# Reading a nanobody interface on Pseudomonas thioredoxin 1

The starting design is a nanobody (VHH) that sits across a helix and the neighboring strands of thioredoxin 1, a small redox protein from Pseudomonas. All structures and binding effects here are computed predictions, not measurements.

Target sequence: MGVANTVIHDLNEYQRILKEHPLVIVLFTSPSCSACLGADKKFNAVAEKYAGRVKSLLLDPSQTPRIDEVDGTPTLLVYEKGDRVEILHGIGAPDEQQNLLECVFSDYAP

Starting nanobody: QVQLVESGGGLVQPGGSLRLSCAASGFPISKKRMSWVRQAPGEGFEWVSSILQPFLIDDGDSAKGRFTTSRDDAKNTLYLQMSNLQPEDTGVYYCATTRRSGDGWLFKSWGQGTQVTVSS

Predicted complex (target, then binder):
Amino acid sequence: MGVANTVIHDLNEYQRILKEHPLVIVLFTSPSCSACLGADKKFNAVAEKYAGRVKSLLLDPSQTPRIDEVDGTPTLLVYEKGDRVEILHGIGAPDEQQNLLECVFSDYAP
Amino acid sequence: QVQLVESGGGLVQPGGSLRLSCAASGFPISKKRMSWVRQAPGEGFEWVSSILQPFLIDDGDSAKGRFTTSRDDAKNTLYLQMSNLQPEDTGVYYCATTRRSGDGWLFKSWGQGTQVTVSS
């Protein structure tokens, strides 16, 4: 269950995913976002290590219904049992992003 | 085996400074969110600060403006630089591995602590 395998147009679908999975990590990126360069590849690589343990979503805010406090990209959210437990506005410079993502996934993954 | 060993505590006068160290072994400190936590005599634990990456540090009310958290990944060591210490900062200071839990923190692995005493 990798990353960016669907476009979520419906807030009910978003909420259903949060309800269906005990742990969901979402990264919002945009093709027009220079700070997001390469972040999608890094997120996919880390998320693959946690397939089956963490539901991972790579989403574009222009293609997703409005999510509270997602005002720019990149933005990372962690949901535990449907509740948002962390939001990061930015995930660091390109050379810092891999380690940050690994820390976040390892902190929360069962 | 995961091990955290704090050091650098001691007796200091009000207004003074100390640098605490937390030497980690058994895991790379760069791969874990780390916290400083303290306990005053007869009190519960108080979260002091957390570091996920050098650019992403969260400070508690007690730390803002006075304490600086950092780490040296090559030495696998977490630091707390404390300045302008006051008697209410007296307590045992611990480092811990940690993660977010609701509006607060869950502290997982702990060190033995290092005593800080601020007294004239």

Numbering is sequential along each chain, not an antibody scheme.

In the binder's CDR1, S30 and K31 hydrogen-bond to target N99, K31 forms a salt bridge with target E102, and R33 pairs with target E86 and D107. In CDR2, L52, Q53, F55 and L56 cover a largely nonpolar patch around target L88, L100 and C103, with Q53 also bonding to N99. In CDR3, R99 pairs with target E80 and rests against D107 and Y108.

Each variant is made from the best design so far, the incumbent, and compared with it. Mutations always name binder residues.

## 1. R33→I and L52→F

Probably, R33→I with L52→F leaves the binder holding the target far less tightly. R33 loses the charge that pairs with target E86 and D107, while L52, against target C103, gains a bulky ring. No reliable pose emerges, and the two effects can't be separated.

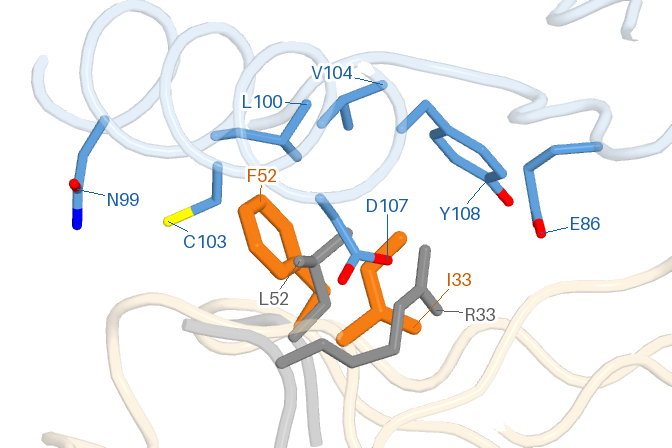
R33→I and L52→F near target E86, C103 and D107, with old side chains gray, new ones orange and target residues blue. In every panel, a dashed line is a polar contact in that particular model; a bond that most other predictions lack is treated as absent in the text.

## 2. K31→M and R33→Y

The K31→M, R33→Y variant is a drop, predicted to bind much worse. K31 pairs with target E102 and R33 with target E86 and D107, and neither neutral replacement can form those salt bridges. That may be why the complex has no dependable pose.

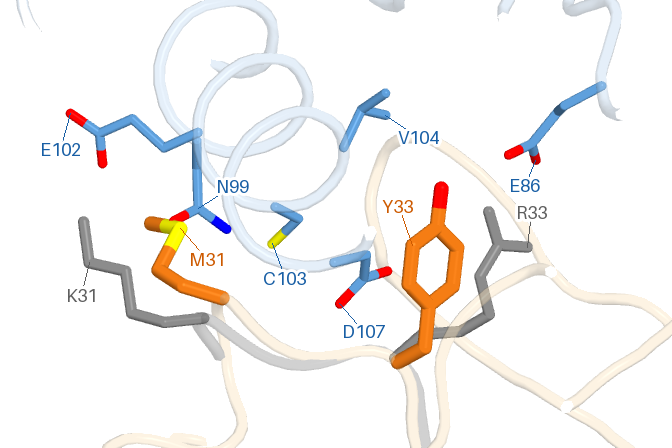
K31→M and R33→Y, laid onto the earlier design's pose, near target E86, N99, E102 and D107.

## 3. S30→N and G102→K

Set against the incumbent, S30→N with G102→K is predicted to outperform it by a wide margin. N30 keeps the backbone hydrogen bond to target N99. G102 only grazes target V85, whereas K102 reaches target D83, and binder R100 gains a backbone hydrogen bond to target Y108. Better seating of CDR3 is a plausible reason, though neither mutation is tested alone. Both carry forward in the new incumbent.

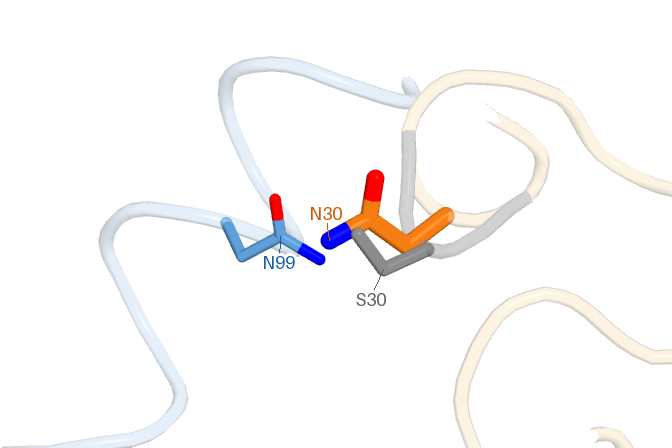
S30→N beside target N99.

## 4. N30→P and L52→I

N30→P with L52→I probably loosens binding a great deal. P30 keeps the backbone bond to target N99, but I52 touches only target C103, where leucine also reaches L100. Binder Q53 loses target N99 and L100, and F55 loses target E96. New contacts, binder P54 on target E96 and K108 with target D107, don't compensate. Either mutation could be unsettling CDR2.

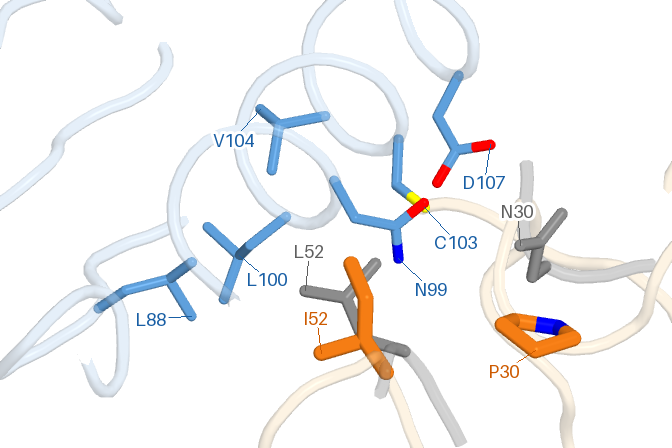
N30→P and L52→I near target N99, L100 and C103.

## 5. R33→M

The R33→M variant is out, with far worse predicted binding. In the incumbent, R33 has a salt bridge to target E86 and a backbone hydrogen bond to target D107. Methionine is long and flexible but uncharged, and no credible pose is found. This single change suggests that losing the arginine could by itself explain variants 1 and 2.

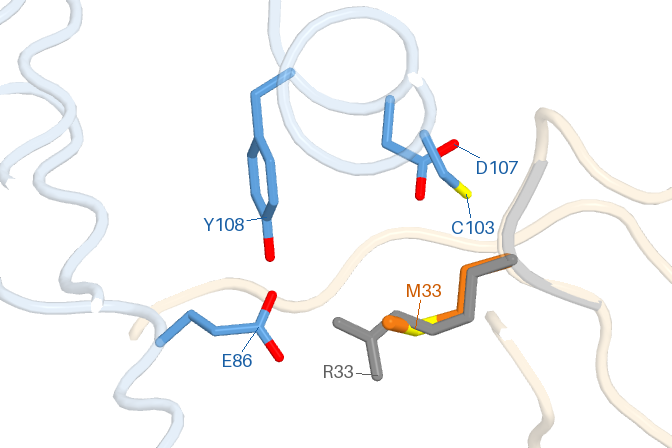
R33→M, laid onto the earlier design's pose, near target E86 and D107.

## 6. Q53→K and S101→H

Q53→K with S101→H is expected to fall far short of the incumbent. Q53 hydrogen-bonds to target N99 and lies against L100; lysine hardly reaches either, and binder L52 also slips off L100. H101, like serine, only skims target E80 and V85. Binder K102 gains a salt bridge to target D83, but the contacts suggest that the losses along the helix matter more.

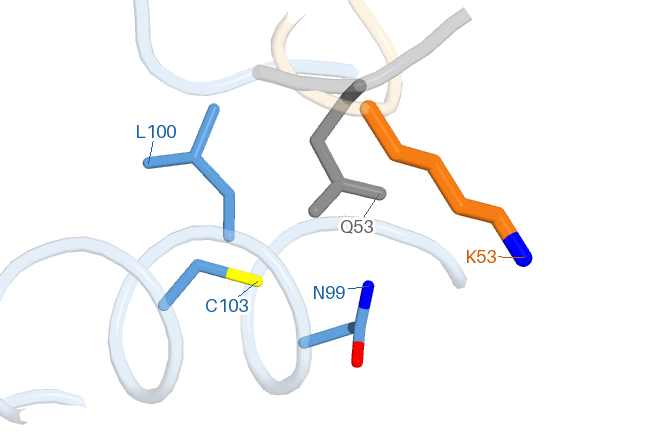
Q53→K near target N99, L100 and C103.

## 7. L52→K and F55→K

In all likelihood, L52→K with F55→K leaves the binder much weaker. L52 covers target L100 and C103, and F55 covers target I91, G92, E96 and L100. The variant has no trustworthy pose. Burying lysines on this mostly nonpolar patch would cost them their water, which the acids nearby apparently can't repay.

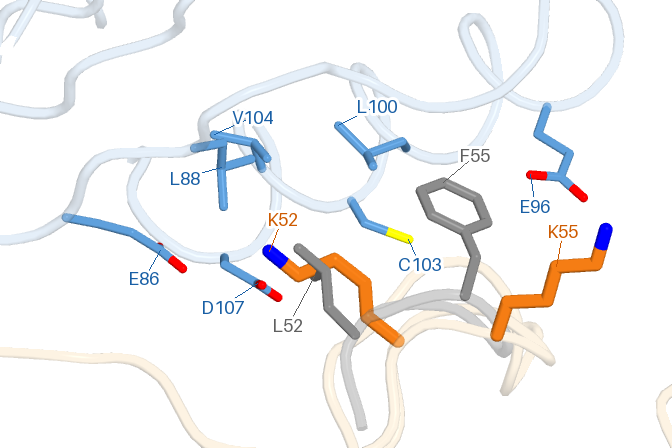
L52→K and F55→K near target E96, L100 and C103.

## 8. R99→Y

The R99→Y variant goes, as it is modelled to bind far worse. Arginine pairs with target E80 while lying along D107 and Y108. Tyrosine makes no lasting target contact, and binder L52 loses target L100. A rigid, neutral ring seems unable to replace a flexible chain with a charged tip.

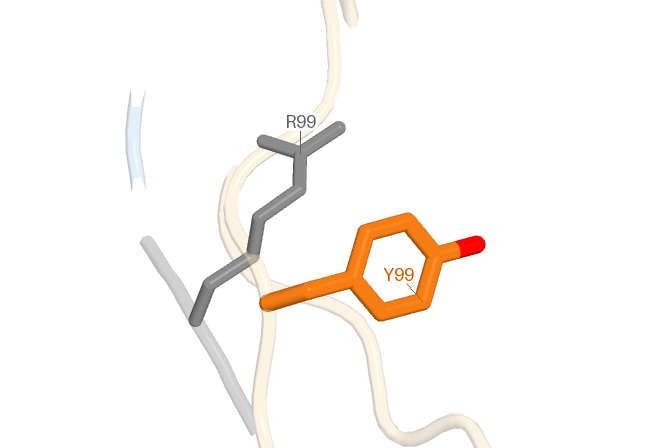
R99→Y, with the old binder laid onto the new pose and no target residue close enough to draw.

## 9. K31→Y and R100→F

Next to the incumbent, K31→Y with R100→F is predicted to underperform badly. K31 engages target N99 and E102, while R100 lies against target V85, E86 and Y108. With both replaced by rings, no convincing pose appears. Removing positive charge opposite an acidic surface is a likely cause, but the blame can't be divided.

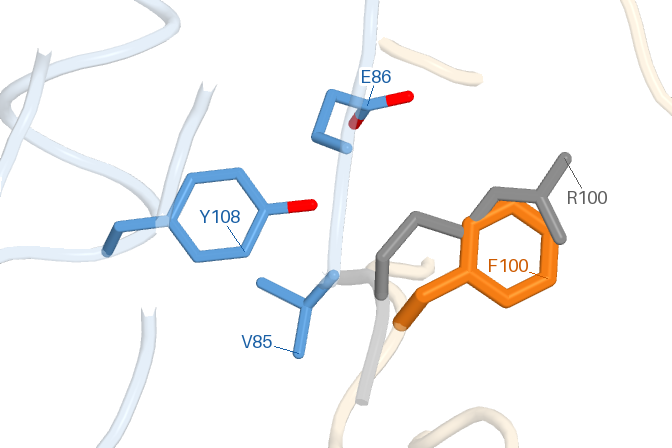
R100→F near target V85, E86 and Y108.

## 10. L56→A and R99→L

L56→A with R99→L probably weakens the binder's hold sharply. Alanine is short for the contact L56 makes with target L88, and leucine can't supply R99's salt bridge to target E80. The pose is too uncertain to show which loss matters more.

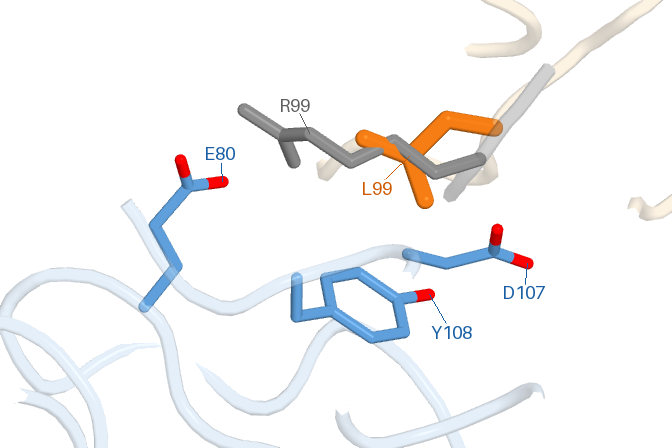
R99→L near target E80, D107 and Y108.

## 11. K32→G and S101→Y

The K32→G, S101→Y variant is a discard, expected to bind much worse. Both positions are peripheral: 32 brushes target C103 and D107 before and after, and 101 brushes V85. Faint contacts with target S106 and E80 disappear. Binder R100 stops resting on target Y108, while K102 gains a salt bridge to target D83. These shifts don't explain so large a loss.

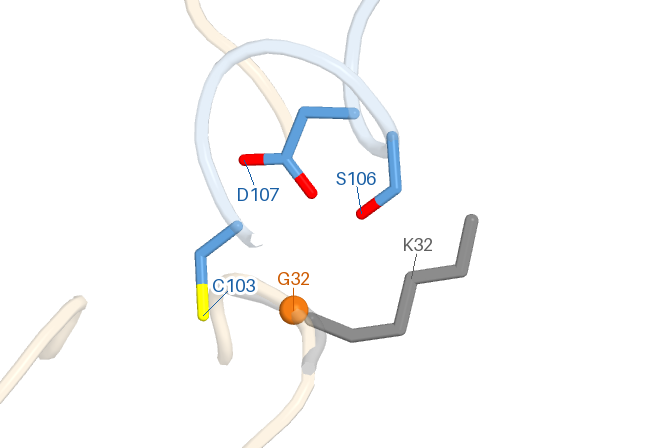
K32→G near target C103, S106 and D107.

## 12. Q53→A and T98→H

Q53→A with T98→H ranks far below the incumbent in predicted binding. Alanine loses the hydrogen bond to target N99 and scarcely reaches L100. H98, like threonine, just grazes target D107. Binder R33 gains a salt bridge to D107, and R100 loses its packing against target Y108. As in variant 6, losing the glutamine is a reasonable suspect, but it isn't isolated.

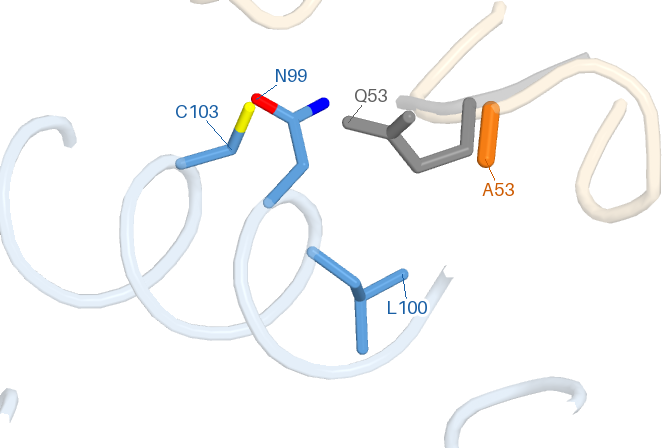
Q53→A near target N99, L100 and C103.

## 13. K102→D

Probably, K102→D leaves the binder gripping the target less tightly. Lysine lies against target D83, and aspartate puts a negative charge beside that same acid. Repulsion is the natural reading.

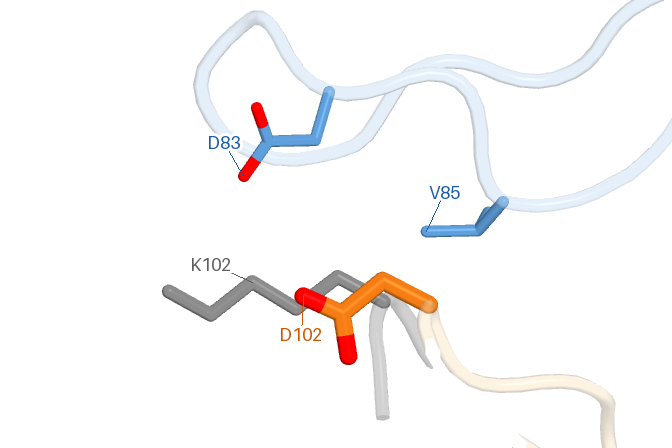
K102→D near target D83 and V85.

## 14. K102→I

The K102→I variant brings no predicted gain or loss. Isoleucine rests against target D83 as lysine does, although binder R100 loses target V85. So positive charge seems optional here, and a neutral side chain that reaches the surface can serve. The incumbent keeps K102.

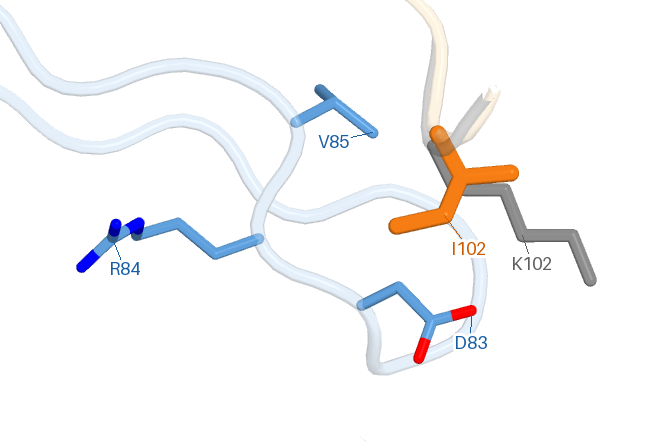
K102→I near target D83, R84 and V85.

## 15. F55→V

Compared with the incumbent, F55→V is predicted to underperform. The phenylalanine ring spans target I91, G92, E96 and L100, whereas valine only just reaches E96. Being hydrophobic is apparently not enough: the side chain also needs the size to bridge the target's loop and helix.

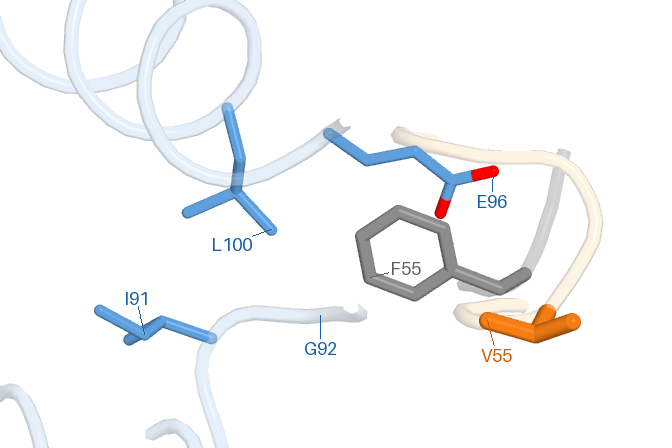
F55→V near target I91, G92, E96 and L100.

## 16. R99→L

R99→L alone probably leaves binding far weaker. Leucine keeps the packing against target D107 and Y108 but loses the salt bridge to E80, and binder R100 stops packing against target V85 and Y108. New salt bridges, from binder K32 to target D107 and K102 to target D83, don't rescue it. Together with R99→Y, this points to the pairing with E80 as important.

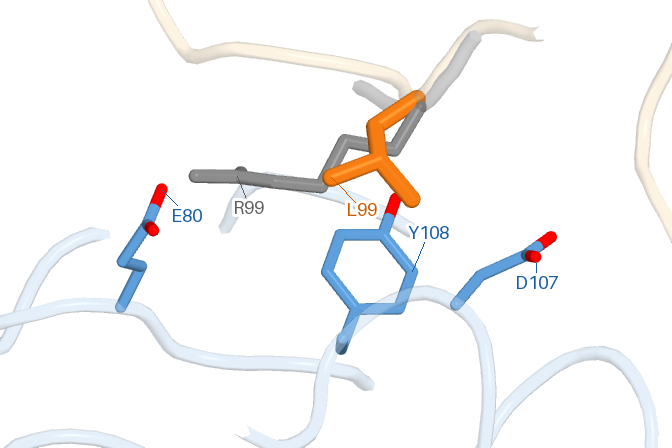
R99→L near target E80, D107 and Y108.

## 17. K102→R and W105→Y

The K102→R, W105→Y variant is set aside, with worse predicted binding. R102 keeps the contact with target D83 and adds a salt bridge to it, while binder R100 loses target V85. Neither W105 nor Y105 touches the target consistently. The contacts don't explain the loss, but an extra salt bridge evidently doesn't guarantee a gain.

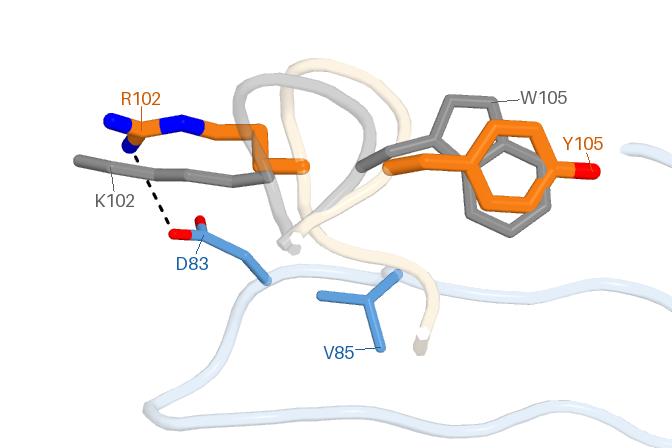
K102→R and W105→Y, with target D83 and V85.

## 18. T98→G

Against the incumbent, T98→G is predicted to come out ahead. Both residues barely reach target D107, and binder R100 even loses its packing against target Y108, so the contacts don't account for the gain. Glycine may let CDR3 adopt a more comfortable backbone shape. G98 carries forward in the new incumbent.

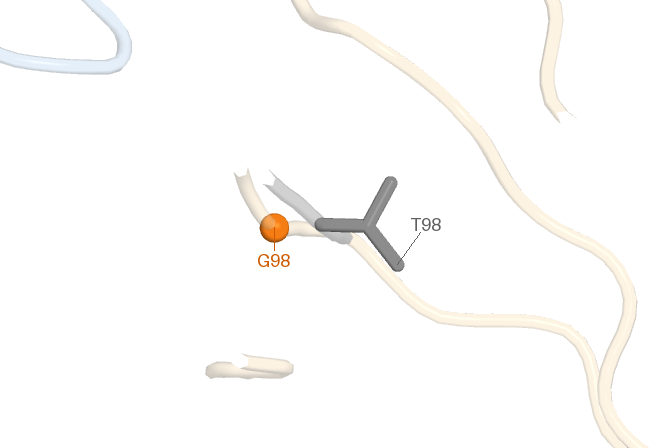
T98→G, with no target residue close enough to draw.

## 19. R100→G

R100→G probably leaves the binder holding on far more weakly. In the incumbent, R100 lies against target V85 and E86, forms a salt bridge with E86 and has a backbone hydrogen bond to Y108. Glycine keeps none of this. Binder K31 also loses packing against target N99. Binder R33 trades its backbone bond to target D107 for a salt bridge, and L52 gains target C103, but neither appears to replace the arginine.

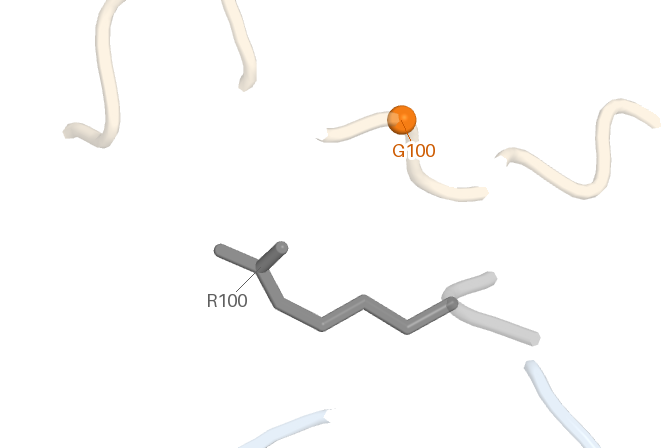
R100→G, with the old binder laid onto the new pose and no target residue close enough to draw.

## The final design

The best design overall is variant 18, carrying S30→N, T98→G and G102→K. It is predicted to bind far better than the start, and its modelled interface is moderately confident.

Final sequence: QVQLVESGGGLVQPGGSLRLSCAASGFPINKKRMSWVRQAPGEGFEWVSSILQPFLIDDGDSAKGRFTTSRDDAKNTLYLQMSNLQPEDTGVYYCATGRRSKDGWLFKSWGQGTQVTVSS

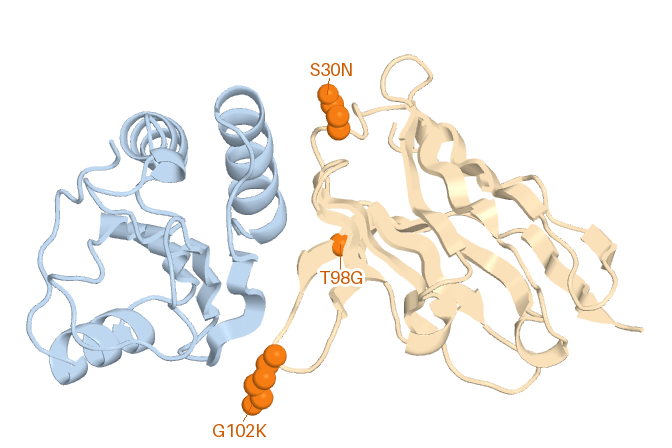
The final complex, with the target pale blue, the binder pale orange and side chains that differ from the start as orange spheres.

## What this target wants from a binder

The predictions favor positive charge placed precisely against the target's acids. Binder R33 and R100 face target E86, and R99 reaches target E80; replacing any one alone is very costly. Binder K31, paired with target E102, also looks worth keeping, though it is only ever changed alongside another residue.

On the nonpolar patch, the predictions favor a large ring at binder position 55, spanning target I91 to L100. Leucines at 52 and 56 cover target L100 and L88, and the Q53 amide bonds to target N99, though the evidence for these comes from paired mutations.

At the edges, binder position 98 does better as glycine than threonine, and 102 accepts lysine or isoleucine. Position 30 keeps its backbone bond to target N99 with each residue tried.

The predictions argue against neutralizing the key arginines, putting lysines on the nonpolar patch, shrinking F55 or placing an acid beside target D83. They also caution against judging a design by a newly gained salt bridge, since several variants gain one and still fare worse.